# Shaping a helical minibinder against a bacterial dehydratase

The target is a putative pterin-4-alpha-carbinolamine dehydratase from bacteria, possibly one domain of the full protein. Its binding site joins a largely hydrophobic helical face to a more polar strand and its flanking loops.

Target sequence: MQLTEEQINELLRGHPDWARNGDGIERTFEFGSFVAAFGFMSSVALISENLFHHPEWRNVYGTVQIRITDHDAGGISTNDLAWIERVDALL

Starting binder, 87 residues in three helices: DDEIDRELAELEPVLRRPIARLLPDLGEDQKERIVAKMLDVARAQLFRIENGEDDEADDEDQERLQRYFRTLIREALAEVEEEAEAQ

Co-folded model of the target and the binder:
């Protein structure tokens, strides 16, 4: 279910490294090497298939830019929260 | 090439840990195949980076990378289901 604005604010308070941009939530990760970045992306890919919920991402060397939203819900939803919690647990 | 091989050797154990934790039902042969395929993807990306081709990367290249990961993992999950049904 799509989150209300108040629920989105609560989500962001609980996950301070993530930031809202429009109808999605974004985070840029800086790793010290491509190896670390690619290893992280592999873990995220596994989580994404497990949850059947996939981010948009861009990787250049040690940088990974991620944006997640729920296109079916029309915005940020409980699916995005579940996904973010699983990904943050990798760190 | 020696640099790429060294980086892939460092990457291999980094890939094995999340596979073991997140796909515990996968057989050892299946895990080996996933690691090998992930290393193939990483090798191609490292080659592009070291040759400067990644400076011209666009949304299409990033979508191809994401699509490759998704296909790879989906096939691995399908193999787990097939193995379980054979038992």
């Amino acid at each position: 279910m799509q989150l209300t604005e108040e629920q989105i604010n609560e989500l962001l308070r609980g996950h301070p490294d993530w930031a809202r941009n429009g109808d999605g939530i974004e985070r840029t990760f800086e790793f010290g090497s491509f190896v670390a970045a690619f290893g992280f992306m592999s873990s995220v890919a596994l989580i994404s298939e497990n949850l059947f919920h996939h981010p948009e991402w861009r990787n250049v060397y040690g940088t990974v830019q991620i944006r997640i939203t729920d296109h079916d819900a029309g915005g940020i939803s409980t699916n995005d929260l579940a996904w973010i919690e699983r990904v943050d647990a990798l760190l | 090439d020696d640099e790429i091989d060294r980086e892939l050797a460092e990457l291999e154990p980094v890939l094995r840990r999340p596979i073991a934790r997140l796909l515990p039902d996968l057989g050892e042969d299946q895990k080996e195949r996933i690691v090998a395929k992930m290393l193939d993807v990483a090798r191609a990306q490292l080659f592009r980076i070291e040759n400067g081709e990644d400076d011209e990367a666009d949304d299409e290249d990033q979508e191809r990378l994401q699509r490759y990961f998704r296909t790879l993992i989906r096939e691995a999950l399908a193999e787990v289901e097939e193995e379980a049904e054979a038992q």

All structures and binding effects here are computed predictions, not experimental findings. Each candidate edits the best design so far, and its edits are dropped unless noted otherwise.

## 1. Positions 18, 22 and 54

The binder edits are proline 18 to valine, leucine 22 to histidine and aspartate 54 to proline. In helix 1, Pro18 rests on target Ser43 and Leu22 on target Leu46, while Asp54, in a loop, grazes target Val60.

The candidate is predicted to bind far better, and all three edits carry forward. Val18 covers target Gly39, Ser42 and Ser43. His22 hydrogen-bonds to that Ser43 and lies against target Leu46 and Ile47, while Pro54 makes no lasting contact. Broader coverage of the target helix probably helps, though no edit is isolated.

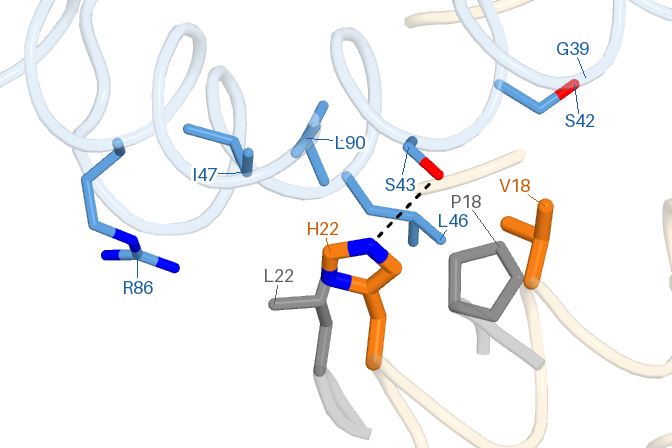
Leucine 22 to histidine and proline 18 to valine, with old side chains gray, new ones orange and target residues, including Ser43, Leu46 and Ile47, blue. Each close-up shows one of several predicted models, with close polar atoms joined by dashes; the text goes by what most predictions agree on, which may be fewer bonds.

## 2. Positions 21, 38 and 69

Next come arginine 21 to lysine, methionine 38 to leucine and phenylalanine 69 to isoleucine. Arg21 touches target Leu90, and Met38 brushes target Phe38 and Ser42. From helix 3, Phe69 spans target Phe38, Met41, Ser42, Ala45 and Trp57.

Predicted binding is about the same. Lys21 and Leu38 make only glancing contact, and Ile69 keeps target Phe38 and Trp57, suggesting that a smaller hydrophobe suffices there.

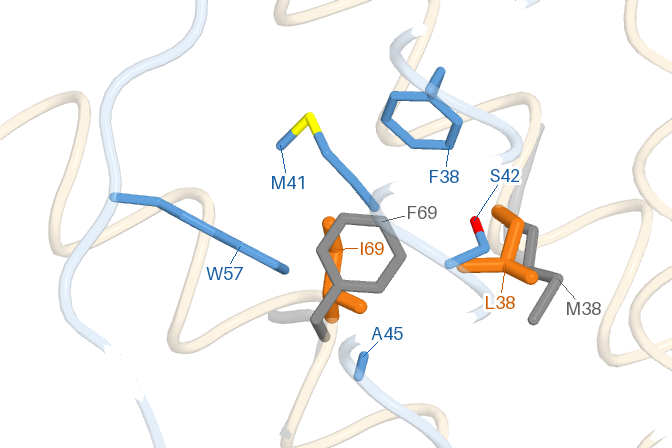
Phenylalanine 69 to isoleucine and methionine 38 to leucine, near target Phe38 and Trp57.

## 3. Positions 10, 45 and 48

This candidate changes glutamate 10 to isoleucine, glutamine 45 to leucine and arginine 48 to tyrosine. Glu10 skims target Val35. In helix 2, Gln45 and Arg48 both hydrogen-bond to target Asn59, and Gln45 also touches target Phe34.

The edits are predicted to destabilize the complex severely, and no reliable binding pose emerges. Losing the bonds to the strand is a plausible cause, since leucine's side chain cannot make them.

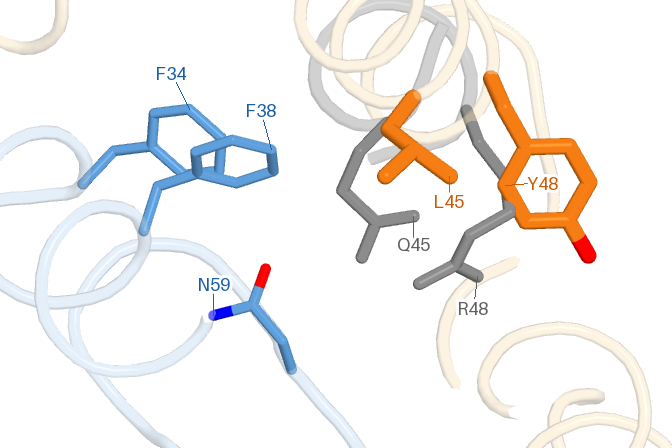
Glutamine 45 to leucine and arginine 48 to tyrosine, overlaid on the earlier pose near target Phe34 and Asn59.

## 4. Positions 11, 15 and 55

Leucine 11 to isoleucine accompanies leucine 15 to phenylalanine and aspartate 55 to serine. Both leucines lie against target Phe38, Leu11 also meets target Val35, and Asp55 has no regular partner.

This candidate is predicted to bind far worse. The new residues have the same partners as the old, so the contacts do not explain the loss.

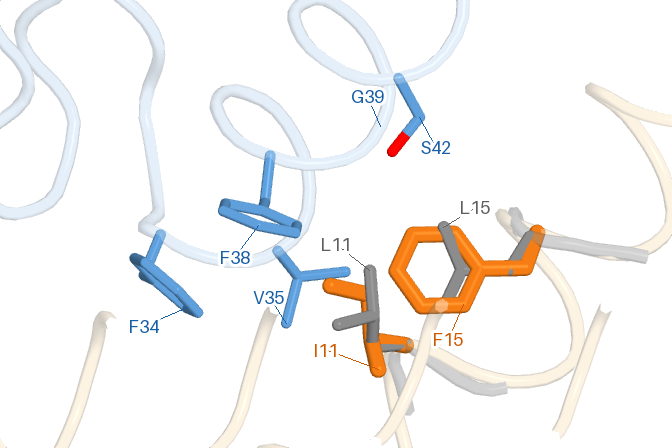
Leucine 11 to isoleucine and leucine 15 to phenylalanine, beside target Val35 and Phe38.

## 5. Positions 49, 62 and 69

The edits are isoleucine 49 to methionine, glutamine 62 to alanine and phenylalanine 69 to isoleucine. Ile49 touches target Val60 and Tyr61. Gln62 leans on target Arg58 and bonds to the target's Asn59 backbone, while Phe69 bridges helix and strand.

Predicted stability hardly moves. Met49 adds target Phe34 and a backbone bond to target Tyr61, Ala62 bonds through its backbone to target Trp57, and Ile69 shifts to target Ala45 and Leu46. Gains and losses may cancel.

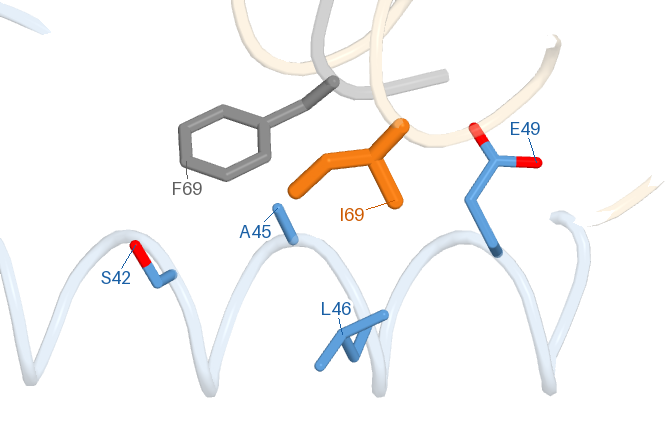
Phenylalanine 69 to isoleucine near target Ala45 and Leu46, with the old binder overlaid on the new pose.

## 6. Positions 10, 11 and 49

Here the edits are glutamate 10 to glutamine, leucine 11 to glutamine and isoleucine 49 to glutamate. Glu10 grazes target Val35, Leu11 covers target Val35 and Phe38, and Ile49 meets target Val60 and Tyr61.

Binding is predicted to be far worse, with no dependable placement of the binder. Polar groups at 11 and 49 would probably have to shed water against hydrophobic surface for little return.

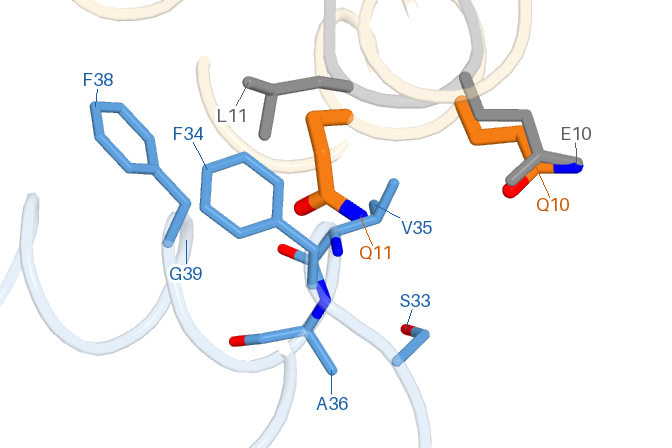
Leucine 11 to glutamine and glutamate 10 to glutamine, overlaid on the earlier pose near target Val35 and Phe38.

## 7. Positions 10, 15 and 65

Glutamate 10 to arginine joins leucine 15 to isoleucine and leucine 65 to threonine. Leu15 sits on target Phe38, whereas Glu10 and Leu65 only brush target Val35 and Met41, respectively.

The candidate is predicted to bind about as well. Ile15 keeps its partner, Arg10 stays marginal and Thr65 makes no steady contact. Tolerance of a reversed charge suggests that position 10 matters little.

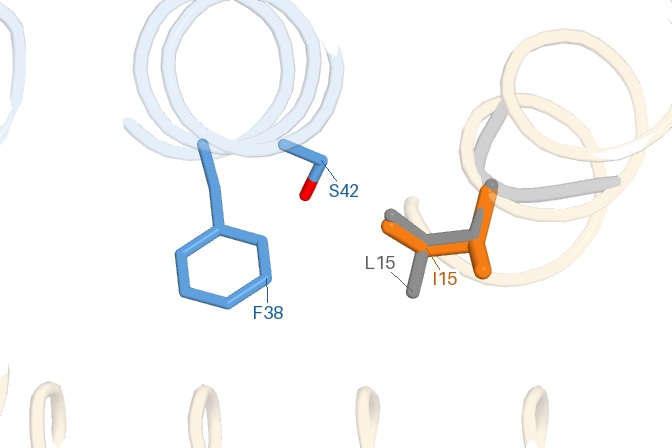
Leucine 15 to isoleucine, beside target Phe38 and Ser42.

## 8. Positions 42 and 62

This pair is alanine 42 to methionine and glutamine 62 to phenylalanine. Ala42, in helix 2, nestles against target Phe34 and Phe38, and Gln62 engages target Arg58 and Asn59.

Together they are predicted to destabilize the complex greatly, leaving the pose uncertain. Methionine may crowd the two rings, and phenylalanine cannot supply glutamine's hydrogen bond.

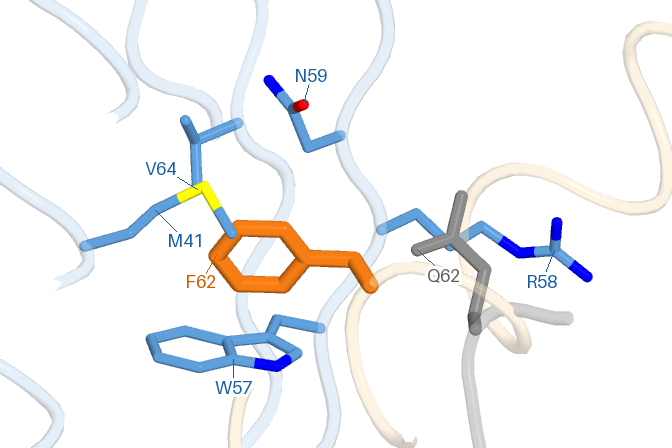
Glutamine 62 to phenylalanine, overlaid on the earlier pose near target Trp57, Arg58 and Asn59.

## 9. Positions 41 and 65

The binder takes valine 41 to methionine and leucine 65 to isoleucine. Val41 contacts target Phe38, and Leu65 just reaches target Met41.

Predicted binding is essentially unchanged. The new methionine still meets target Phe38, and Ile65 finds target Trp57. Both positions seem to allow some variety in hydrophobic shape.

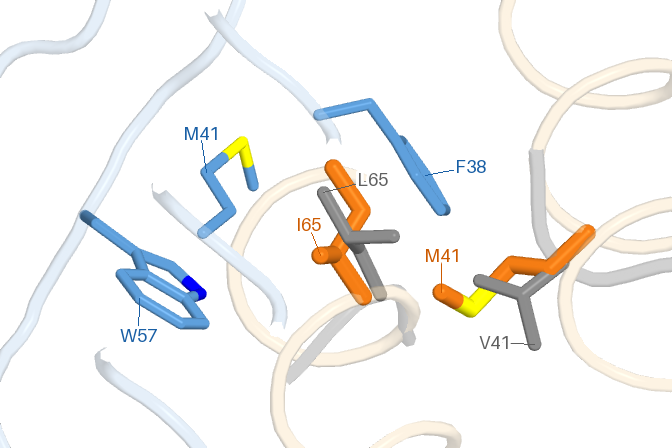
Leucine 65 to isoleucine and valine 41 to methionine, near target Phe38, Met41 and Trp57.

## 10. Positions 19 and 65

Isoleucine 19 to valine is paired with leucine 65 to methionine. Ile19, in helix 1, has no stable target contact, and Leu65, in helix 3, grazes target Met41.

The pair is predicted to stabilize the complex, and both edits carry forward. Neither new residue steadily touches the target, but binder Met38 now rests on target Ser42 and Leu46, and binder Ile49 gains target Phe34. The benefit may be indirect, through repacking of the binder's helices.

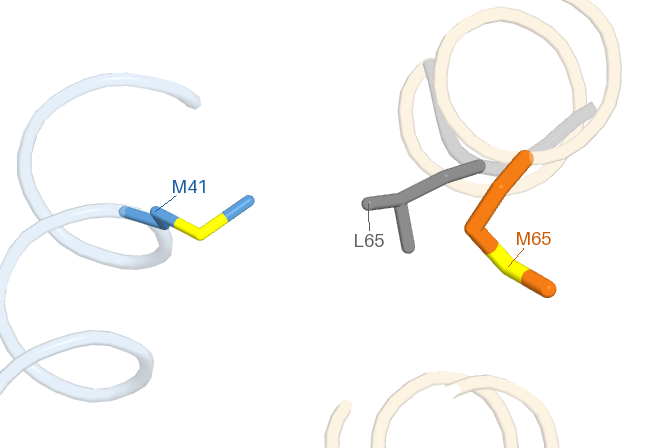
Leucine 65 to methionine, with target Met41.

## 11. Positions 11, 23 and 69

The edits are leucine 11 to lysine, leucine 23 to methionine and phenylalanine 69 to valine. Leu11 covers target Val35 and Phe38, loop residue Leu23 touches target Leu46, and Phe69 reaches from target Phe38 to Trp57.

The candidate is predicted to bind far worse and cannot be placed reliably. A charge on the hydrophobic patch is a likely culprit, though valine may also be too small at 69.

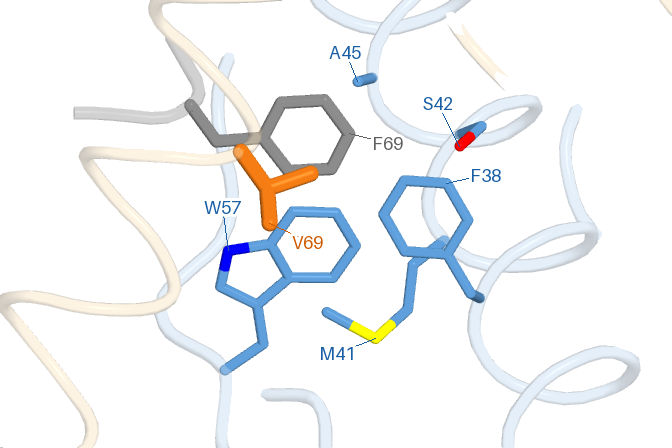
Phenylalanine 69 to valine, near target Phe38, Ala45 and Trp57.

## 12. Positions 21 and 62

Next are arginine 21 to histidine and glutamine 62 to serine. Arg21 now skims target Ala89 and Leu90, and Gln62 holds target Arg58 and the Asn59 backbone.

Predicted binding is worse. His21 has no lasting partner, Ser62 scarcely reaches the strand, and helix 1 loses some packing. The missing hydrogen bond may matter: candidate 5 tolerates alanine here, but gains other bonds.

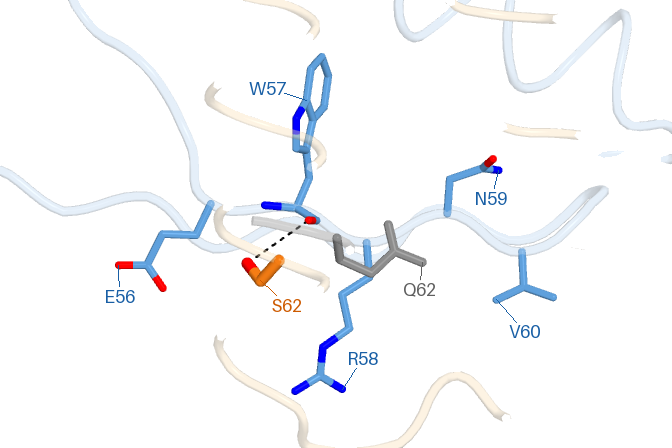
Glutamine 62 to serine, beside target Trp57, Arg58 and Asn59.

## 13. Positions 11 and 59

Leucine 11 to valine comes with aspartate 59 to threonine. Leu11 lies on target Val35 and Phe38, and Asp59, in helix 3, forms a salt bridge with target Arg58.

The complex is predicted to be about as stable. Val11 keeps both partners, and Thr59 hydrogen-bonds to the arginine, apparently an adequate substitute for the charge pair.

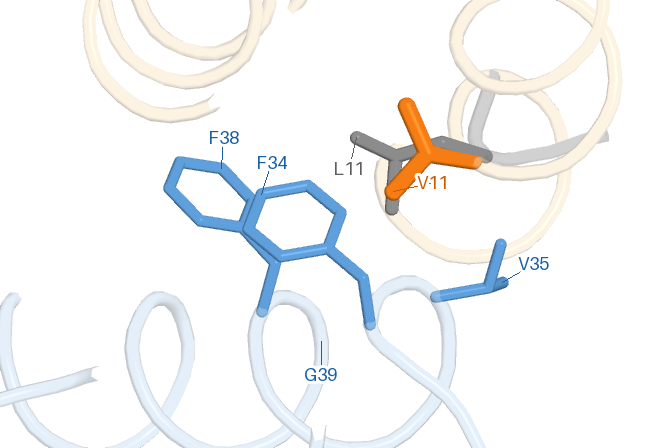
Leucine 11 to valine, beside target Val35 and Phe38.

## 14. Positions 60 and 69

This candidate changes glutamate 60 to alanine and phenylalanine 69 to isoleucine. Glu60 has no regular target partner, while Phe69 sits between the target helix and target Trp57.

Predicted binding stays level. Ile69 meets target Ala45, Ser48, Pro55 and Trp57, while binder Met65 takes up target Phe38 and Met41, perhaps compensating for the ring.

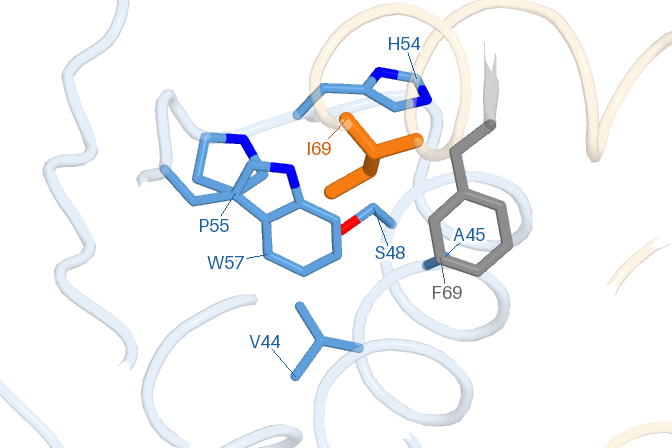
Phenylalanine 69 to isoleucine near target Ala45, Pro55 and Trp57, with the old binder overlaid on the new pose.

## 15. Positions 11, 22 and 50

The edits are leucine 11 to isoleucine, histidine 22 to tyrosine and glutamate 50 to lysine. Leu11 touches target Val35 and Phe38, His22 bonds to target Ser43, and Glu50 brushes target Tyr61.

A large destabilization is predicted. Tyr22 keeps histidine's packing and reaches target Leu90 but lacks the hydrogen bond. Ile11 trades target Phe38 for Phe34, and Lys50 stays peripheral. Either helix 1 edit could be responsible.

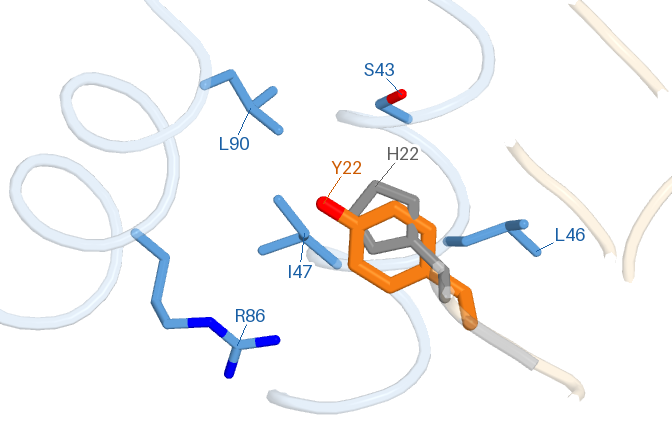
Histidine 22 to tyrosine, near target Ser43, Ile47 and Leu90.

## 16. Positions 15 and 74

Leucine 15 to tryptophan joins arginine 74 to tyrosine. Leu15 rests on target Phe38, and Arg74, in helix 3, forms a salt bridge with target Glu49.

This candidate is predicted to bind much worse, without a trustworthy pose. Tryptophan may be too bulky, and tyrosine gives up the charge pair.

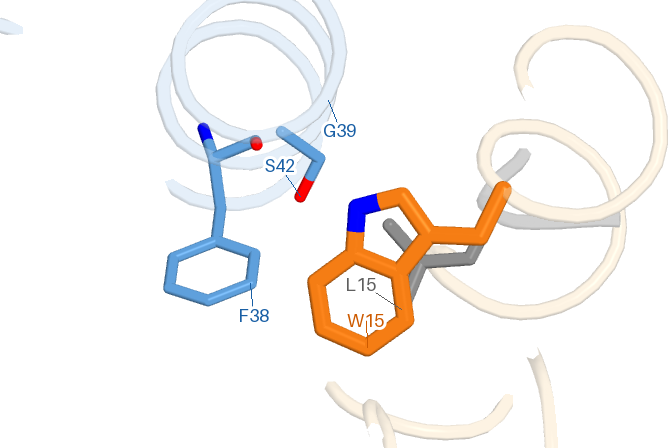
Leucine 15 to tryptophan, overlaid on the earlier pose near target Phe38, Gly39 and Ser42.

## 17. Positions 15, 18 and 22

Helix 1 takes leucine 15 to isoleucine, valine 18 to leucine and histidine 22 to phenylalanine. The old residues track the target helix from Phe38 to Ile47, with His22 bonded to target Ser43.

Predicted binding is far worse. Ile15 keeps target Phe38, Leu18 retains only target Gly39, and Phe22 packs without the hydrogen bond. Since candidate 7 tolerates Ile15, the other two edits are likelier causes.

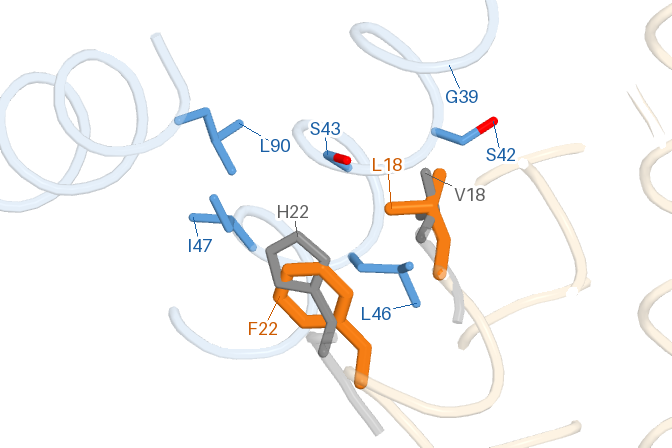
Histidine 22 to phenylalanine and valine 18 to leucine, near target Gly39, Ser43 and Leu46.

## 18. Positions 15, 46 and 59

Here leucine 15 to tryptophan accompanies leucine 46 to tryptophan and aspartate 59 to glutamate. The old residues engage target Phe38, Phe34 and Arg58, respectively.

These edits are predicted to destabilize the complex sharply, and its arrangement is uncertain. Crowding is plausible, since every candidate with an aromatic residue at 15 fares badly, though always alongside other edits.

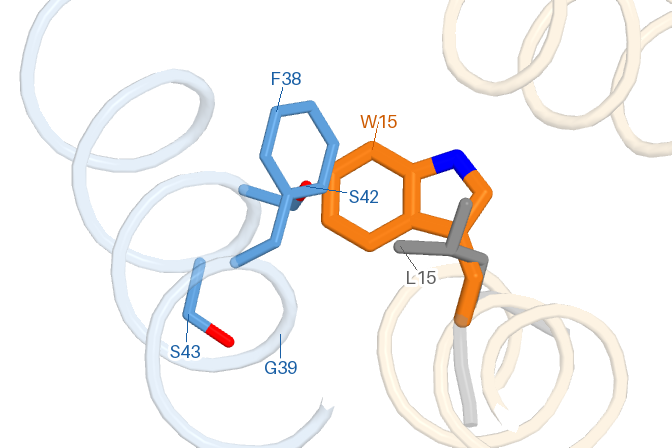
Leucine 15 to tryptophan, overlaid on the earlier pose beside target Phe38, Ser42 and Ser43.

## 19. Positions 42 and 74

The edits are alanine 42 to isoleucine and arginine 74 to serine. Ala42 fits against target Phe34 and Phe38, and Arg74 pairs with target Glu49.

The candidate is predicted to bind far worse, with no convincing pose. Isoleucine may overfill alanine's space, and serine cannot form the salt bridge; the two effects cannot be separated.

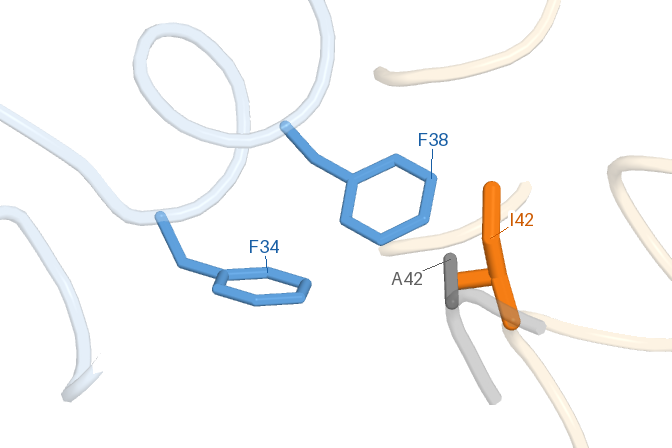
Alanine 42 to isoleucine, beside target Phe34 and Phe38.

## What this target wants from a binder

The best design overall is candidate 10, which has a confidently modelled interface and is predicted to bind far better than the start. It carries proline 18 to valine, isoleucine 19 to valine, leucine 22 to histidine, aspartate 54 to proline and leucine 65 to methionine.

Final sequence: DDEIDRELAELEPVLRRVVARHLPDLGEDQKERIVAKMLDVARAQLFRIENGEPDEADDEDQERMQRYFRTLIREALAEVEEEAEAQ

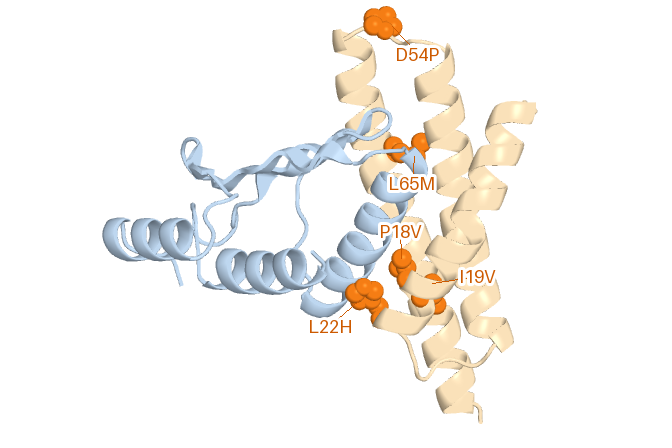
The final complex, with the target pale blue, the binder pale orange and side chains that differ from the start as orange spheres.

Because edits come in groups, preferences at single positions are inferences. Around target Phe34, Val35 and Phe38, the predictions favor aliphatic side chains at binder positions 11, 15, 41, 46 and 49, with a small alanine at 42. Shape may matter at 11, where valine is tolerated but both isoleucine candidates fare poorly. Further along the target helix, the predictions favor binder Val18 and His22, which both packs and bonds to target Ser43. Position 69 accepts phenylalanine or isoleucine.

At the polar edge, they favor binder Gln45 and Gln62 bonding to target Asn59, binder Arg74 pairing with target Glu49, and aspartate or threonine at 59 facing target Arg58. They argue against polar or charged residues on the hydrophobic patch, aromatics at 15, extra bulk at 42, and giving up hydrogen bonds without replacing them.